# Editing a nanobody against GrdX

The target was the GrdX protein from Oceanospirillales: MNRNILIITNNPMVEAKLAAYNQQFCDNYEQVLLTVRDKIHGGAKLVTHPLSGSVKPGETPYRSVAIDDIEDDLDMQSLSMIESAIDRLYTMTRHGCRQYSQTVMDDFQLIDYNLLLTGLESVMSSKSCKA

The starting nanobody, numbered sequentially along its chain, was: QVQLVESGGGLVQAGGSLRLSCAASRRLSSLKTMAWFRQAPGKEREFVAKILTNFGSTTYGDSVKGRFTISRDKGKNTVYLQMDSLKPEDTAVYYCAADDEYVVFLEAEYFDYWGQGTQVTVSS

Nothing was measured experimentally; all structures and outcomes came from a prediction model.

## The binder's CDR3 and CDR2 loops

The first mutant changed Asp99 to Glu and Val104 to Ile, both in the binder's CDR3. Per the model, binding moved downward relative to the starting design, which remained the current lead. Asp99 had formed a salt bridge with target Lys56, while binder Val104 had hydrogen-bonded to the Lys56 backbone and rested against target Val104 and Phe108. Each edit added just one carbon, yet the mutant could not be placed reliably, so its contacts were unknown.

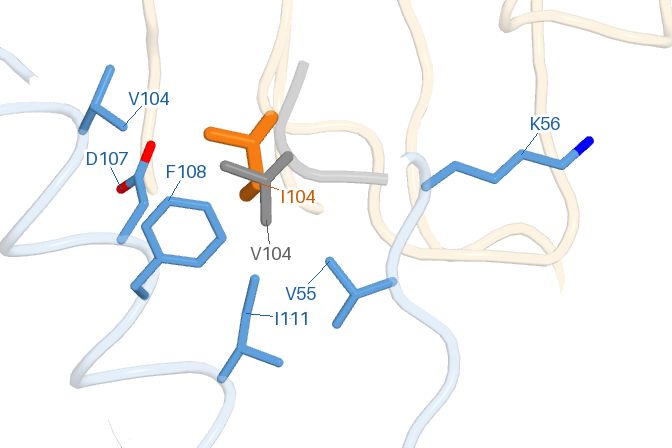
Binder Val104 to Ile, with the old side chain in gray, the new one in orange, and target residues, including Lys56, Val104 and Phe108, in blue. Throughout, dashed lines are the polar contacts of just the one model drawn; only those that persist from model to model count as bonds in the text.

The predicted effect of Asp99 to Leu with Tyr110 to Trp was detrimental. Both CDR3 residues had engaged target Lys56, Asp99 through its charge and Tyr110 through a backbone hydrogen bond. Leucine cannot form a salt bridge, but with two edits and no dependable structure, the cause stayed open.

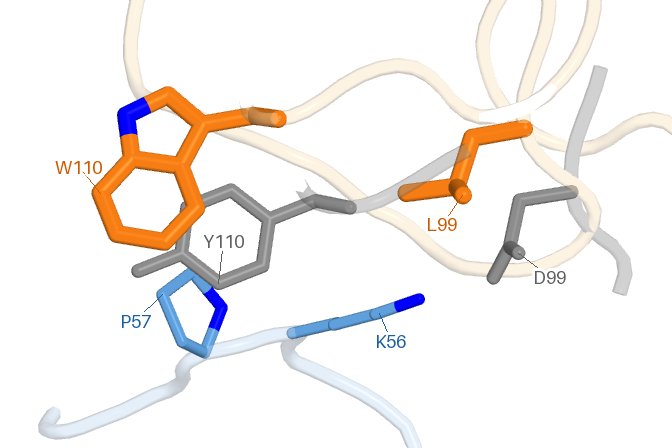
Binder Tyr110 to Trp and Asp99 to Leu, near target Lys56 and Pro57.

Ser57 to His in CDR2, with Asp112 to Trp in CDR3, seemed unfavorable to modelled binding. Ser57 had hydrogen-bonded to target Asp107, and Asp112 had paired with target Lys56. Bulky rings may have suited these polar sites poorly, although the mutant's position was uncertain.

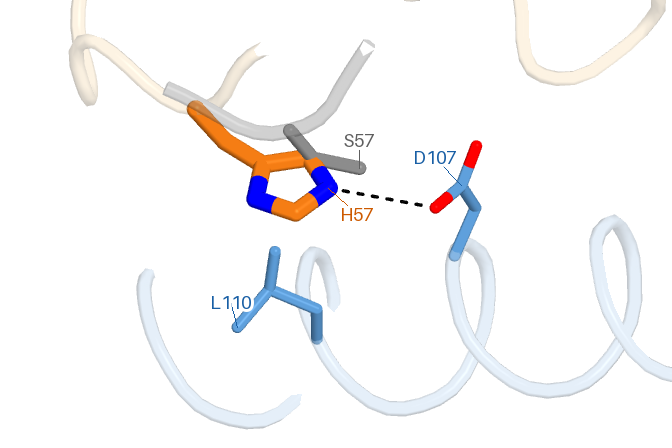
Binder Ser57 to His, beside target Asp107 and Leu110.

Tyr102 to Asn with Val104 to Ile, both in CDR3, made for a worse predicted binder. Tyr102 had paired its backbone with target Ser54 and Lys56 and leaned on target Ile111. A small, polar asparagine would probably cover Ile111 less well, but no reliable complex emerged, and the isoleucine could also have been responsible.

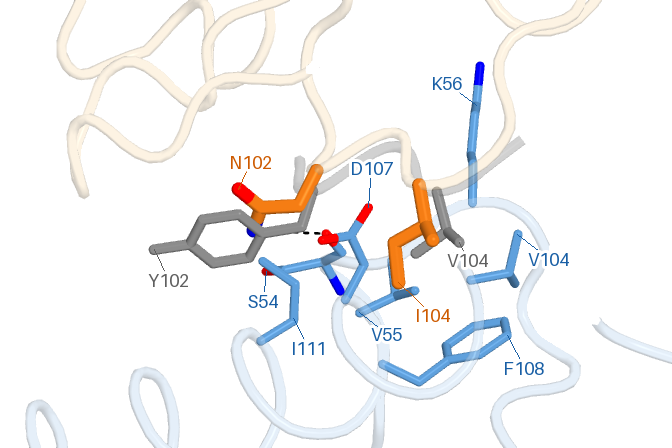
Binder Val104 to Ile and Tyr102 to Asn, with target Ser54, Lys56, Phe108 and Ile111.

After Asp99 to Asn and Glu101 to Lys in CDR3, computed binding moved neither clearly up nor down, and the edits were not kept. Glu101 had lain against target Ser54 and Lys56. Removing two negative charges and adding a positive one beside a lysine might look costly, and the uncertain structure did not explain the tolerance.

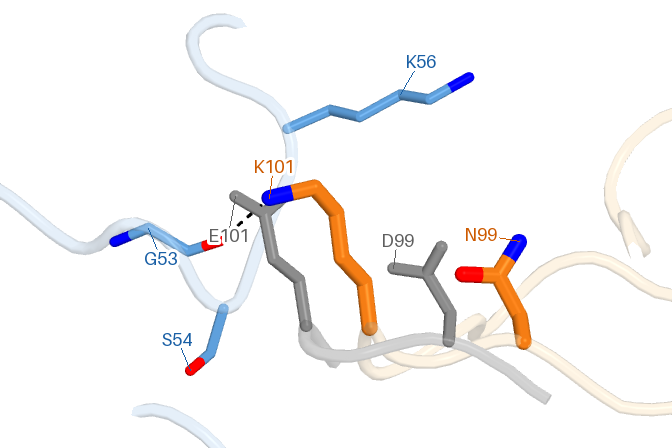
Binder Glu101 to Lys and Asp99 to Asn, near target Gly53, Ser54 and Lys56.

The modelled effect of Phe55 to Asp in CDR2, with Tyr110 to Phe in CDR3, was detrimental. Phe55 had covered Leu110, Ile111 and Asn114 on a target helix. A carboxylate is plausibly a poor partner for that largely nonpolar patch, though the binder also lost a tyrosine hydroxyl and could not be positioned with confidence.

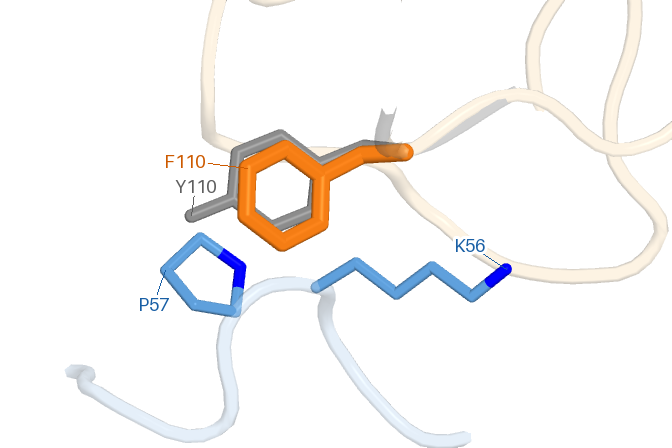
Binder Tyr110 to Phe, laid onto the earlier design's pose beside target Lys56 and Pro57.

Lys50 to Asn in CDR2, with Asp99 to Trp in CDR3, appeared unfavorable in the prediction. Lys50 had only grazed target Asp107, so losing the Asp99 salt bridge was perhaps the likelier cause. No trustworthy structure was available to check this.

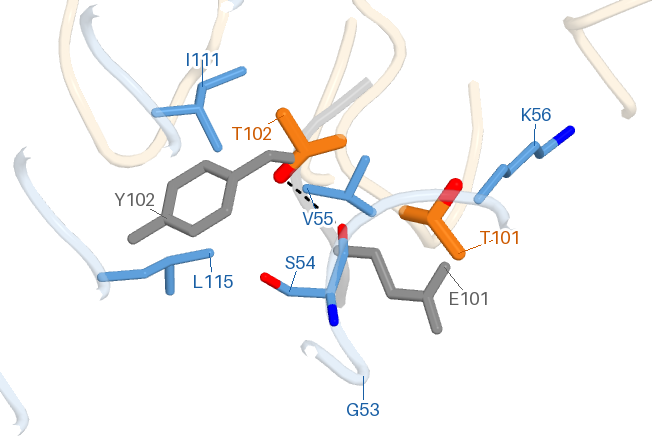
Binder Tyr102 to Thr and Glu101 to Thr, near target Ser54, Lys56 and Ile111.

That pairing came just after another mutant, Glu101 to Thr with Tyr102 to Thr, which made for a worse predicted binder. Two short side chains may have failed to cover target Ser54, Lys56 and Ile111 as the CDR3 glutamate and tyrosine had, but their placement was unresolved.

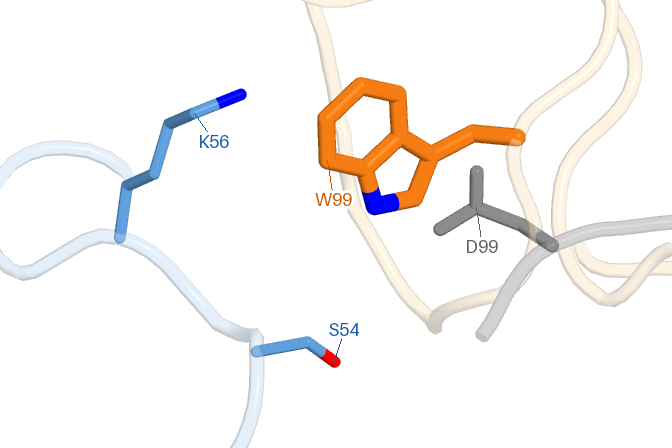
Binder Asp99 to Trp, beside target Ser54 and Lys56.

With binder Asp99 to Ile alone, predicted binding moved downward, so the starting design was still the current lead. The new contacts were uncertain, but this single edit suggested that a hydrocarbon was a poor substitute for a polar group beside target Lys56.

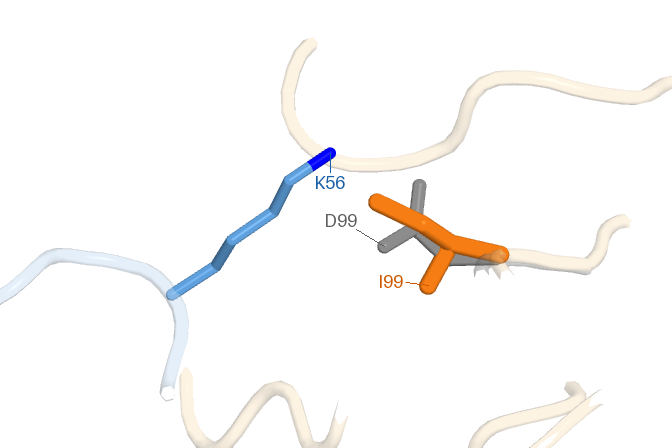
Binder Asp99 to Ile, laid onto the earlier design's pose beside target Lys56.

## Around target Ser54 and Ile111

The predicted effect of Leu52 to Phe in CDR2, with Glu101 to Asp in CDR3, was favorable, and this mutant became the current lead. Phe52 kept leucine's contact with target Ile111 and also reached Asp107. Asp101 stayed against target Ser54 and Lys56 and added a hydrogen bond to Ser54, while binder Ser57 lost its bond to Asp107. Either broader coverage of the helix or the shorter acid's fit could have supplied the gain.

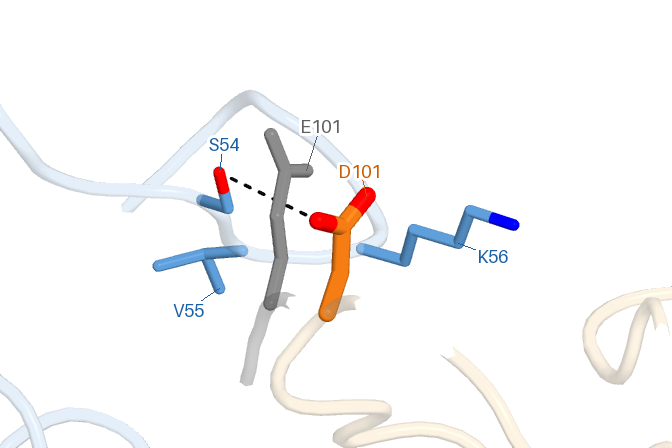
Binder Glu101 to Asp, with target Ser54, Val55 and Lys56.

Asp101 to Leu, placed in the current lead, seemed inconsequential for modelled binding and was not carried forward. Leucine gave up the hydrogen bond but lay against target Ser54, Val55 and Lys56. Either the added packing compensated, or the bond had contributed little.

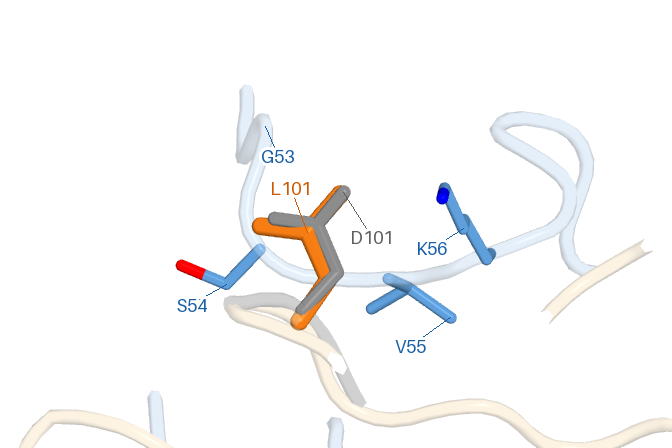
Binder Asp101 to Leu, along target Gly53 through Lys56.

Tyr102 to Met with Tyr110 to Phe made for a worse predicted binder, and the current lead stood. Binder Met102 preserved the backbone bonds and the contact with target Ile111, and even reached Leu115. Binder Phe110, however, lost the hydrogen bond to target Lys56 and scarcely met it. This pointed toward the missing hydroxyl, although that edit was never tested alone.

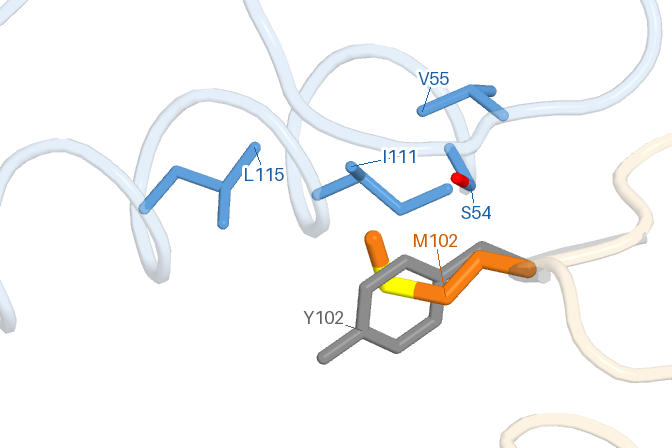
Binder Tyr102 to Met, near target Ser54, Val55, Ile111 and Leu115.

## Target Phe108 and its surroundings

After Phe55 to Leu in CDR2 and Val104 to Pro in CDR3, computed binding moved upward, and both edits entered the current lead. Leu55 retained target Leu110 and Asn114 but released Ile111. Proline has no backbone NH, and the bond to target Lys56 disappeared. Its ring kept target Phe108 and met Ile111 in place of Val104 and Asp107. Binder Asp101 also gained target Val55, and binder Phe105 gained Phe108, so the rearranged packing may have outweighed the lost bond.

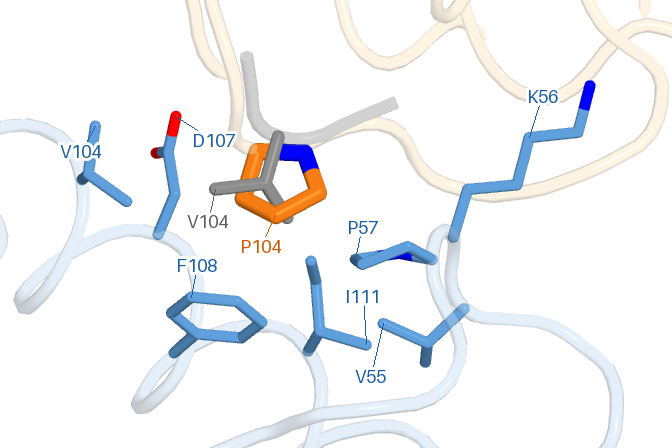
Binder Val104 to Pro, among target Lys56, Val104, Asp107, Phe108 and Ile111.

The modelled effect of Phe105 to Ile in CDR3 was favorable, and it joined the current lead. Isoleucine kept target Pro57, Tyr100 and Phe108 while letting go of target Val104. Binder Thr59 gained a hydrogen bond to target Asp107, and binder Pro104 reached Val55 and Asp107. The smaller side chain may have let the nanobody settle closer.

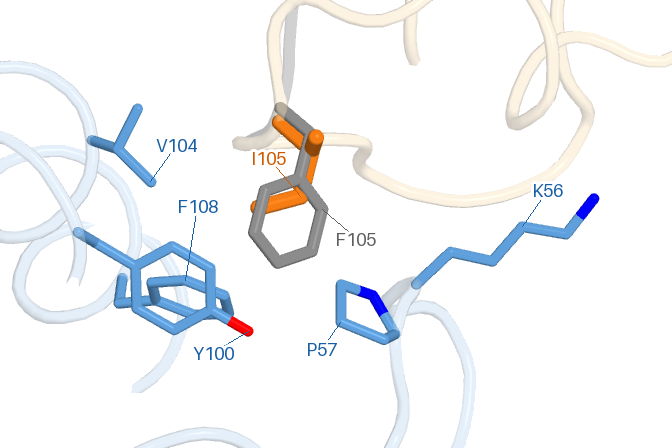
Binder Phe105 to Ile, with target Pro57, Tyr100, Val104 and Phe108.

Tyr102 to Trp with Tyr110 to Thr seemed unfavorable to predicted binding, and neither edit was kept. Binder Trp102 touched target Ile111, Asn114 and Leu115 but lost the backbone bonds to Ser54 and Lys56. Binder Tyr110 had by then rested on target Pro57 and hydrogen-bonded to Arg98, whereas threonine only brushed Lys56. Either loss could have explained the decline.

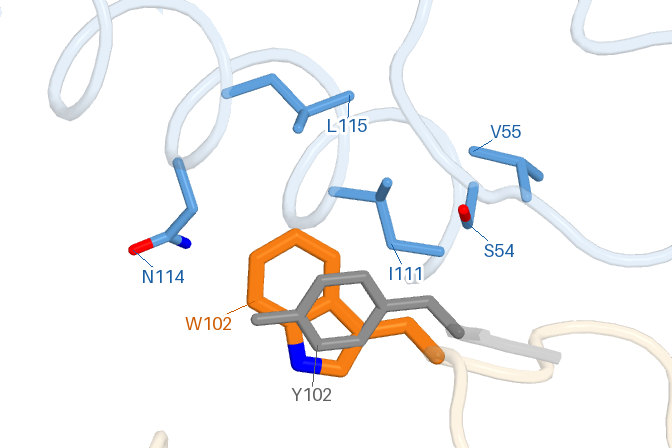
Binder Tyr102 to Trp, near target Ser54, Ile111, Asn114 and Leu115.

## The whole interface

The best design carried Leu52 to Phe, Phe55 to Leu, Glu101 to Asp, Val104 to Pro and Phe105 to Ile. Its interface was modelled with confidence, and it was predicted to bind far better than the start.

Its sequence was: QVQLVESGGGLVQAGGSLRLSCAASRRLSSLKTMAWFRQAPGKEREFVAKIFTNLGSTTYGDSVKGRFTISRDKGKNTVYLQMDSLKPEDTAVYYCAADDDYVPILEAEYFDYWGQGTQVTVSS

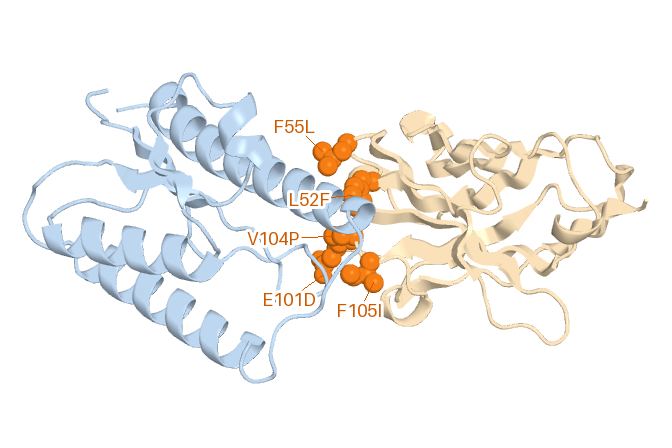
The final complex, with the target in pale blue, the binder in pale orange and the side chains that differ from the start as orange spheres.

At the target loop from Ser54 to Pro57, the predictions favored polar anchoring: binder Asp99 and Asp112 paired with Lys56, Tyr102 held backbone to backbone, and Tyr110 reached across Pro57 to target Arg98. Binder position 101 accepted either aspartate or leucine.

Around target Phe108, Leu110 and Ile111, they favored nonpolar side chains, with binder Phe52 and Leu55 in CDR2 and compact Pro104 and Ile105 in CDR3. Only the benefit of Ile105 was isolated. Polar partners completed the site, with binder Lys50 and Thr59 on target Asp107 and binder Glu107 on target Arg98.

The predictions argued against hydrophobic residues at binder position 99. More tentatively, because the evidence came from paired edits, they disfavored an acid at 55, bulky rings at 57 and 112, and replacing either Tyr102 or Tyr110.